# Substitutions in an antibody Fv designed against an acylphosphatase

The target was an acylphosphatase from Bacteroidota, possibly a single domain of it: MRKSFNIIVAGKVQGVWFRSSTLRKASDLTIVGWVRNCENGNVEIHAEGEEMDLELFVEWCKVGPELARVDDITVSEAKEVRCDDFLIANKSIG

The starting binder was an antibody Fv: VH: QVQLQESGPGLVKPSETLSLTCTVSGGFKLNNKWSWVRQPPGKGLEWIGYIWFGFFKRYNPSLKSRLTISVDMSKSQFSLTLSSATAADTAVYYCARAILLGKSDIMDYWGQGTLVTVSS VL: DIVMTQSPLSLPVTPGEPASISCRSSQSVVYEHGLNALAWYLQKPGQSPQLLIYLASNRFSGVPDRFSGSGSGTDFTLKISRVEAEDVGVYYCMQHLQPPYTFGQGTRLEIK

Predicted starting complex, target first:
């Protein structure tokens, strides 16, 4: 069953290759959506895919790449946008 | 300090639904895996399943067809139902919190347990 | 399912002596980055299980330093350097690599 989630990752998560690692992991799990750095230091992710793949994706986000320290993660349901791919998004208003 | 307490009927008739609730005090965070484990009298521990973020559920395959785990954030509770109970479901039932320690989720705090007997 | 096998199943010990419990998994319990997803629990008589060791060798908060864990891959050991009367109970290893999470059958530690 396909689902869409918004994921907020807090901690030492910017400047540690989080966004590029997320893109790689999303590709491995057939997850579409986007990842961006937030002005408050968090990483925000929109993720769409099969529920089981999304759980594995969130499991990865909880750990992050080797240089990251993830202190907290928040997952909420998001409206499906029907993304075609997974992208690193430009900064937006935060 | 986080504390967990199981509650529910101690006696369940065969073929009926076993139902338990765990009340959490001192910190009910959805990013923890809220878990159930059972122990038949005199026997070892069997992991039942967890609920994570209220969305992600993992069930022991041996119970999956009869099992539901749910959360009620407003009451700081999570619950277990196991339909079509049999004598094999007689056990002490524990709820537990699994938190990230290092890079893995591990059950660190457990409730005191409640005995559920399935008998006519 | 990953099968966890403990030995011995019964372990009588004289107070003050060391104790050692073995746990073997049917397949590797290694996470990425070489972390071993193996926990040890103690269930004292009449009580719920309590966490002793996580990730094979990390002592949980409040656990006395006479408890230590070691091992990797499929072979793990819990050691108690000097057994005390309060250590009586059943010790379980558990793999936390993947669902279903599974426990060993338990090792009953008793005072001689």
């Amino acid at each position: 069953m396909r689902k869409s989630f918004n994921i907020i990752v807090a901690g030492k998560v910017q400047g540690v290759w989080f966004r590029s690692s997320t893109l790689r992991k999303a590709s491995d799990l057939t997850i579409v959506g986007w990842v961006r750095n937030c002005e408050n230091g968090n990483v925000e992710i929109h993720a769409e895919g099969e529920e089981m793949d999304l759980e594995l994706f969130v499991e990865w986000c909880k750990v992050g790449p080797e240089l990251a320290r993830v202190d907290d993660i928040t997952v909420s349901e998001a409206k499906e946008v029907r993304c075609d791919d997974f992208l690193i998004a430009n900064k937006s208003i935060g | 300090q986080v504390q967990l307490q199981e509650s529910g009927p101690g006696l369940v008739k065969p073929s009926e639904t076993l139902s338990l609730t765990c009340t959490v005090s001192g910190g009910f965070k959805l990013n923890n895996k809220w878990s159930w484990v059972r122990q038949p009298p005199g026997k070892g521990l069997e992991w039942i399943g967890y609920i994570w973020f209220g969305f992600f559920k993992r069930y022991n395959p041996s119970l999956k067809s009869r099992l539901t785990i749910s959360v009620d954030m407003s009451k700081s509770q999570f619950s277990l139902t196991l339909s079509s109970a049999t004598a094999a479901d007689t056990a002490v039932y524990y709820c537990a919190r699994a938190i990230l320690l290092g890079k893995s989720d591990i059950m660190d705090y457990w409730g005191q347990g409640t005995l559920v007997t399935v008998s006519s | 399912d990953i099968v966890m096998t403990q030995s011995p199943l019964s372990l009588p010990v004289t107070p003050g002596e060391p104790a050692s419990i073995s746990c073997r998994s049917s397949q590797s319990v290694v996470y990425e980055h070489g972390l071993n997803a193996l926990a040890w629990y103690l269930q004292k008589p009449g009580q719920s299980p309590q966490l002793l060791i996580y990730l094979a060798s990390n002592r949980f908060s409040g656990v006395p330093d006479r408890f230590s864990g070691s091992g990797s891959g499929t072979d793990f050991t819990l050691k108690i350097s000097r057994v005390e009367a309060e250590d009586v109970g059943v010790y379980y290893c558990m793999q936390h690599l993947q669902p279903p999470y599974t426990f060993g059958q338990g090792t009953r530690l008793e005072i001689k």

The site combined a helical face, including target Glu55, Val58, Glu59 and Lys62, with strand residues such as Phe5, Ile73 and Val75 and the loop after Val63. Numbering runs sequentially along each chain. Binder residues are marked heavy or light, and the partners they touched are the target's.

Every structure and outcome here was computed, and none was tested in the laboratory. The starting Fv was the first baseline, and only a design that surpassed the baseline replaced it.

## Design 1: heavy p.Asp105Val + light p.His96Asn

Heavy Asp105 formed a salt bridge with Lys62 but lay near the like-charged Glu59, while light His96 had no stable partner. The predicted effect was about neutral, so the baseline stayed. Neither new residue engaged the target, and the pose shifted. Fresh salt bridges, from heavy Lys33 to Glu55 and heavy Arg58 to Glu51, may have offset the losses.

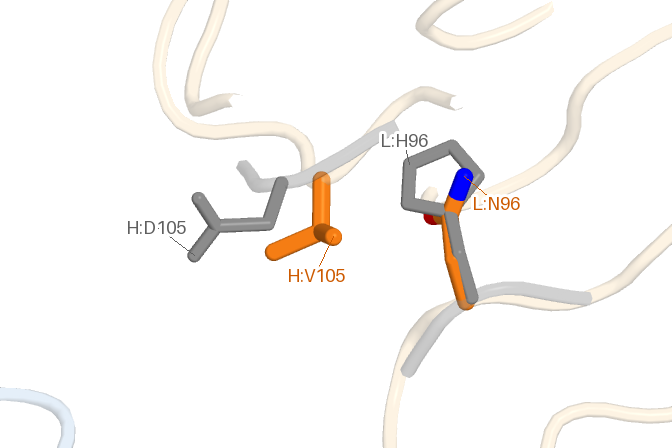
Heavy p.Asp105Val + light p.His96Asn, with no target residue near enough to draw; close-ups show old side chains gray, new ones orange and target residues blue. These views use one predicted model apiece and draw its polar contacts as dashes; the discussion ignores those that don't recur across predictions.

## Design 2: heavy p.Phe53Tyr + p.Lys103Val

Heavy Phe53 rested against Ile73 and Val75, and heavy Lys103 against Val63. The modelled interface deteriorated. No reliable pose emerged, so the cause was uncertain: a hydroxyl may have suited the nonpolar strand patch poorly, or valine may have lacked lysine's reach.

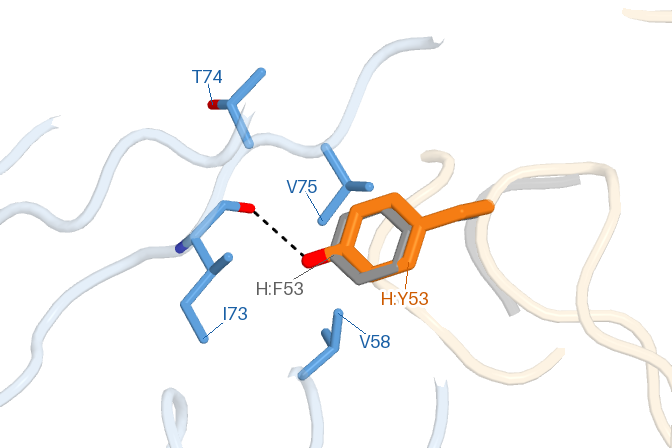
Heavy p.Phe53Tyr with target Val58, Ile73, Thr74 and Val75.

## Design 3: heavy p.Leu100Phe + p.Leu101Ile

In CDR-H3, heavy Leu100 lay against Lys62, while heavy Leu101 made no lasting contact. The modelled interface improved, and this became the baseline. Heavy Phe100 touched both Lys62 and Val63, and heavy Ile101 stayed clear of the target. The ring's broader surface may have helped, though the substitutions were not tested separately.

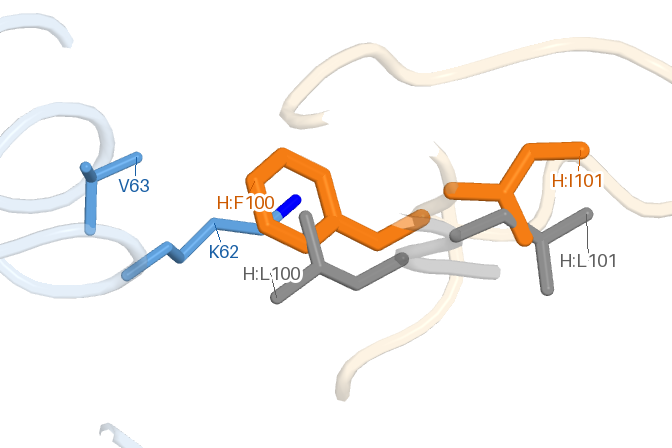
Heavy p.Leu100Phe + p.Leu101Ile with target Lys62 and Val63.

## Design 4: heavy p.Asn31Ile + p.Trp52Tyr

Heavy Asn31 hydrogen-bonded to Asp72, and heavy Trp52 spanned Glu55, Val58, Glu59 and Lys62. The predicted effect was negative. Heavy Ile31 traded the hydrogen bond for contact with Ile73. Heavy Tyr52 hydrogen-bonded to Glu59 but left Val58 and Lys62, suggesting that the smaller ring covered the helix less well.

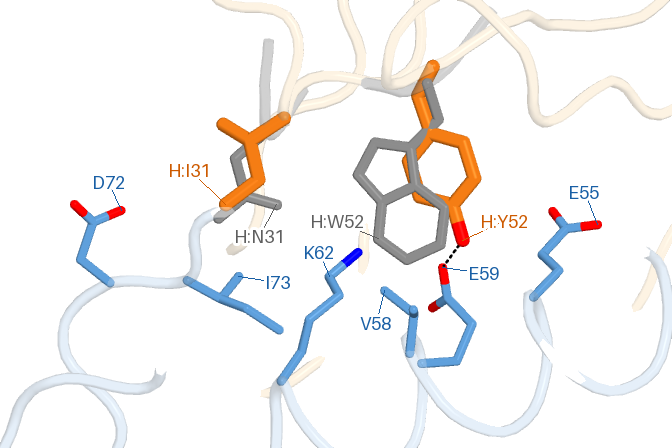
Heavy p.Asn31Ile + p.Trp52Tyr with target Glu55, Val58, Glu59, Lys62, Asp72 and Ile73.

## Design 5: heavy p.Asn31Ser + p.Gly54Arg + p.Ser104Gly

Of these heavy residues, only Asn31 had a steady partner, Asp72. The modelled interface deteriorated sharply. Heavy Ser31 made a backbone hydrogen bond with Lys62 instead, and the other new residues found no partner. Heavy Lys103 lost Val63 and heavy Asp105 lost its salt bridge, perhaps because removing one glycine and adding another reshaped the loops.

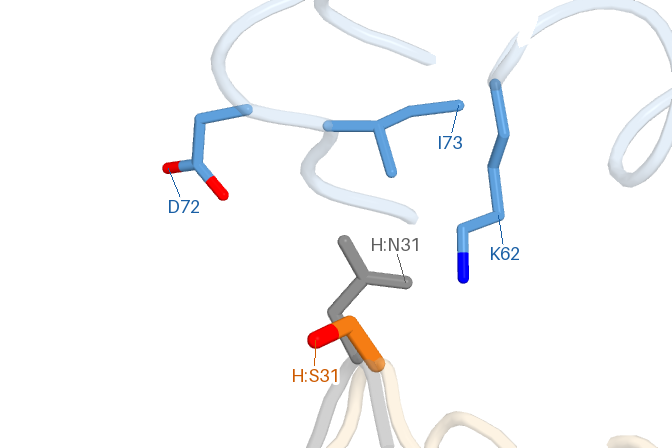
Heavy p.Asn31Ser with target Lys62, Asp72 and Ile73.

## Design 6: heavy p.Trp52Ile + p.Phe56Val

Heavy Trp52 lay along the helix, and heavy Phe56 nestled against Phe5, Leu54, Glu55 and Val58. The predicted effect was strongly negative, with no trustworthy pose. Smaller branched side chains probably could not fill the space these rings had occupied.

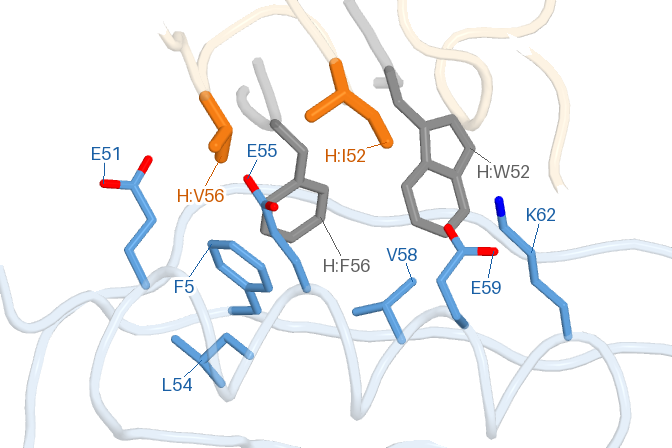
Heavy p.Trp52Ile + p.Phe56Val with target Phe5, Leu54, Glu55, Val58, Glu59 and Lys62.

## Design 7: heavy p.Ile99Gly + p.Ile106Val

Neither heavy isoleucine touched the target consistently. The predicted effect was positive, and both substitutions entered the baseline. The new residues made no steady contacts either, but light Glu32 gained a salt bridge to Lys25, while heavy Phe55 lost Glu77. Trimming CDR-H3 may have let the neighbouring loops settle differently.

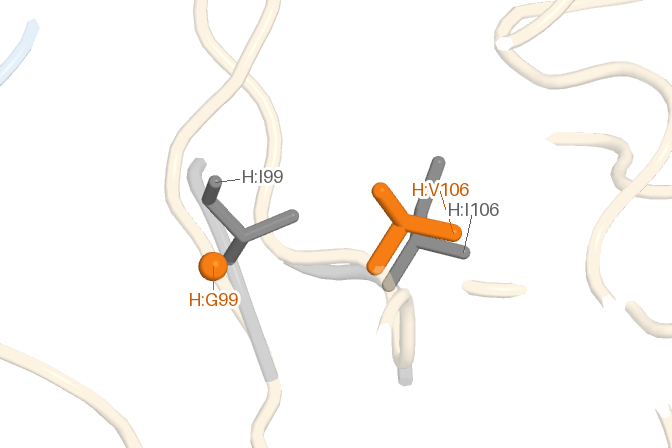
Heavy p.Ile99Gly + p.Ile106Val, with no target residue near enough to draw.

## Design 8: heavy p.Lys33Pro + p.Phe55Ile

Heavy Lys33 paired with Glu59, and heavy Phe55 covered Phe5 and Val75. A large deterioration of the modelled interface followed, leaving no dependable pose. Proline removed the positive charge and may have strained CDR-H1, although the loss of the ring could also have contributed.

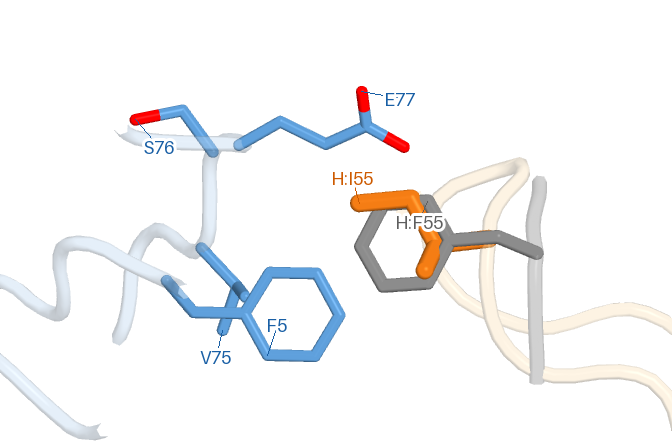
Heavy p.Phe55Ile with target Phe5, Val75, Ser76 and Glu77.

## Design 9: heavy p.Arg58Lys + p.Phe100Ile

Heavy Arg58 lay against Met52 and Glu55, forming a salt bridge with the latter, and heavy Phe100 touched Lys62. Here the predicted effect was negative. Heavy Lys58 kept the bridge without the packing, heavy Ile100 still met Lys62, and heavy Trp52 lost Lys62. Arginine's broad, flat end may have offered more than charge.

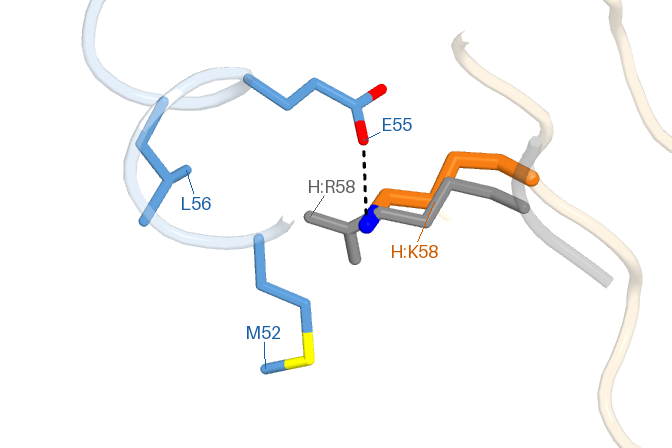
Heavy p.Arg58Lys with target Met52, Glu55 and Leu56.

## Design 10: heavy p.Phe100Leu + p.Asp105Val

Both heavy residues engaged Lys62, Phe100 by packing and Asp105 by charge. The modelled interface deteriorated greatly, and no pose was convincing. Weakening both holds on Lys62 was a possible cause. Yet heavy Leu100 and Val105 had coexisted in design 1, so the surrounding sequence probably mattered.

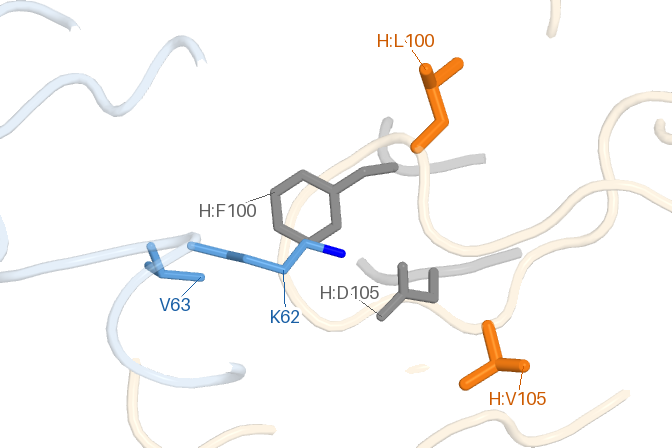
Heavy p.Phe100Leu + p.Asp105Val with target Lys62 and Val63.

## Design 11: heavy p.Asn31Gly + p.Phe55Leu + p.Phe100His

Heavy Asn31 bonded to Asp72, heavy Phe55 met Phe5 and Val75, and heavy Phe100 met Lys62. Together the substitutions had a negative predicted effect. Heavy Leu55 kept its partners and added Ser76 and Glu77, and heavy His100 retained Lys62. Heavy Gly31 only grazed Lys62, making the missing Asp72 bond a plausible cost.

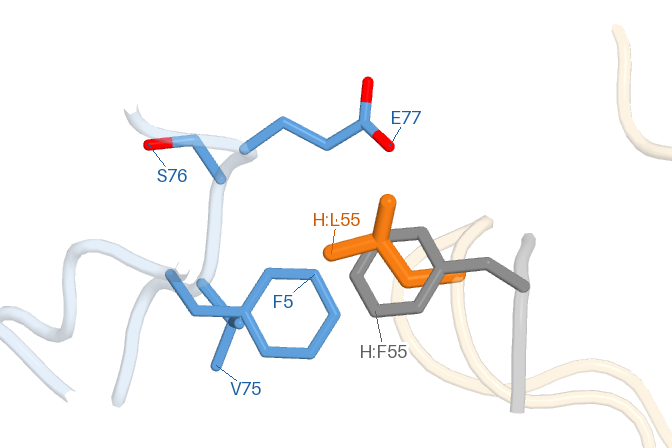
Heavy p.Phe55Leu with target Phe5, Val75, Ser76 and Glu77.

## Design 12: heavy p.Asn31Gln + p.Phe56Lys + p.Phe100Val

Heavy Asn31 held Asp72 and heavy Phe100 touched Lys62, while heavy Phe56 sat among Phe5, Glu51, Leu54, Glu55 and Val58. The predicted effect was heavily negative, and the Fv could not be placed reliably. Despite the nearby glutamates, a charged lysine probably suited the nonpolar patch poorly, though it was not tested alone.

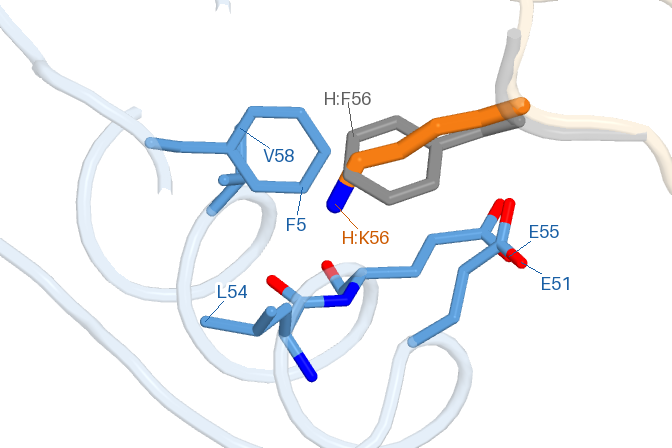
Heavy p.Phe56Lys, laid onto the baseline pose, with target Phe5, Glu51, Leu54, Glu55 and Val58.

## Design 13: heavy p.Phe56Trp + p.Arg58Ser

Heavy Phe56 filled that same patch, and heavy Arg58 engaged Met52 and Glu55. The modelled interface deteriorated. Heavy Trp56 kept the packing and added a hydrogen bond to Glu51, but heavy Ser58 reached nothing, and heavy Trp52 lost Lys62. Losing the arginine may have outweighed the gains, even though heavy Lys33 picked up Glu55.

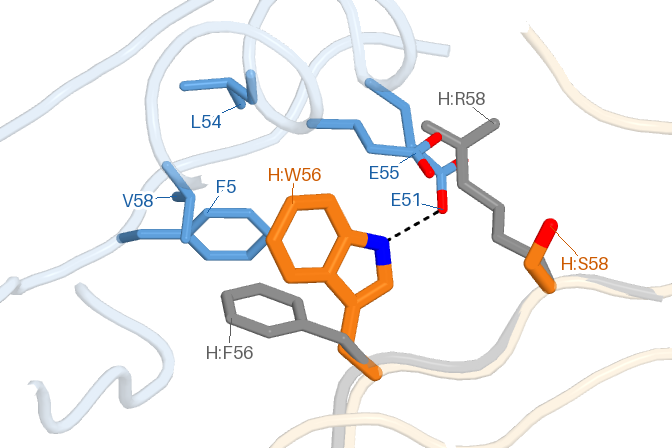
Heavy p.Phe56Trp + p.Arg58Ser with target Phe5, Glu51, Leu54, Glu55 and Val58.

## Design 14: heavy p.Tyr50Ser + p.Phe56Tyr + p.Phe100Tyr

Heavy Tyr50 hydrogen-bonded to Glu55, heavy Phe56 lay by Phe5 and Leu54, and heavy Phe100 touched Lys62. The predicted effect was markedly negative, without a credible pose. Serine was probably too short to reach Glu55, and the added tyrosine hydroxyls may have lacked partners.

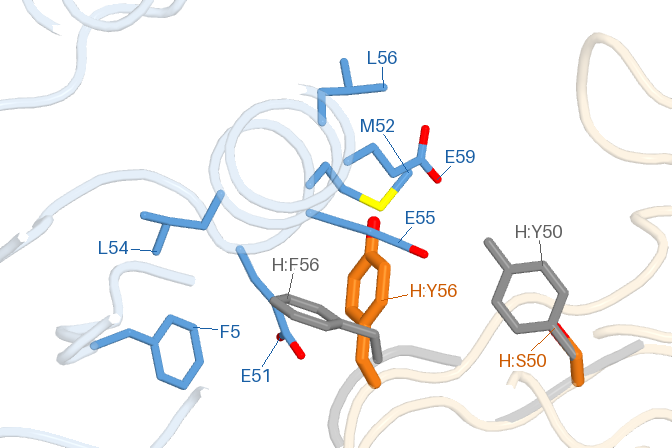
Heavy p.Tyr50Ser + p.Phe56Tyr, laid onto the baseline pose, with target Phe5, Leu54, Glu55 and Glu59.

## Design 15: heavy p.Phe100Leu + p.Ile101Leu + light p.Ala37Leu

Heavy Phe100 rested on Lys62, whereas heavy Ile101 and light Ala37 had no steady partners. The modelled interface improved, giving a new baseline. Heavy Leu100 only brushed Lys62 and Val70, and the other new leucines stayed off the target. However, heavy Lys103 gained a hydrogen bond to the Ala68 backbone, and heavy Phe53 reached Thr74. The heavy substitutions undid design 3, so the preferred residues there seemed to depend on their neighbours.

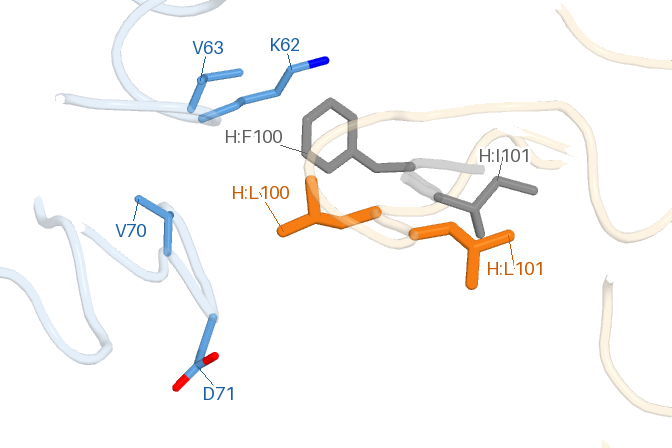
Heavy p.Phe100Leu + p.Ile101Leu with target Lys62, Val63, Val70 and Asp71.

## What this target wants from a binder

Design 15 was the best overall, with a confidently modelled interface far improved over the start: VH: QVQLQESGPGLVKPSETLSLTCTVSGGFKLNNKWSWVRQPPGKGLEWIGYIWFGFFKRYNPSLKSRLTISVDMSKSQFSLTLSSATAADTAVYYCARAGLLGKSDVMDYWGQGTLVTVSS VL: DIVMTQSPLSLPVTPGEPASISCRSSQSVVYEHGLNLLAWYLQKPGQSPQLLIYLASNRFSGVPDRFSGSGSGTDFTLKISRVEAEDVGVYYCMQHLQPPYTFGQGTRLEIK

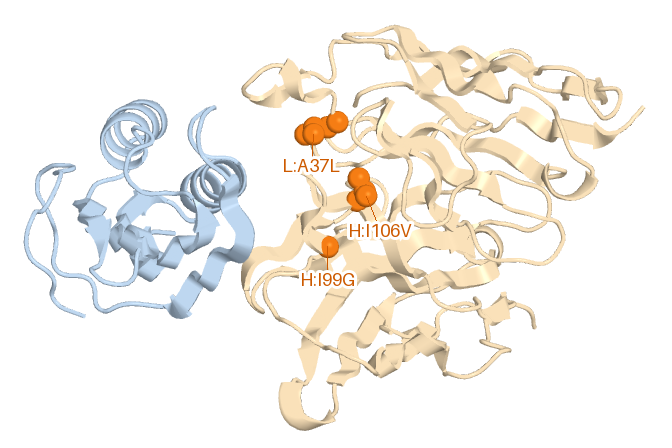
The final complex, with the target pale blue, the binder pale orange and side chains differing from the start as orange spheres.

Only heavy p.Ile99Gly + p.Ile106Val and light p.Ala37Leu remained. None touched the target steadily, so their benefit was probably indirect.

The predictions favored an aromatic CDR-H2: heavy Trp52 across the helix, Phe53 and Phe55 on the strands, and Phe56 on the nonpolar patch between them. Around this core they favored matched polar partners, with heavy Asn31 at Asp72, Lys33 at Glu59, Tyr50 and Arg58 at Glu55, and Asp105 at Lys62. Heavy Lys103 supplied the length to reach Val63 and the Ala68 backbone.

In the final model, light Glu32 paired with Lys25, light Tyr31 and His33 hydrogen-bonded to the target backbone, and light Leu35 lay against Val63.

The predictions disfavored designs that shrank the core rings, added hydroxyls or charge to them, or replaced heavy Asn31 or Arg58. Because substitutions always came in groups, these preferences remained inferences.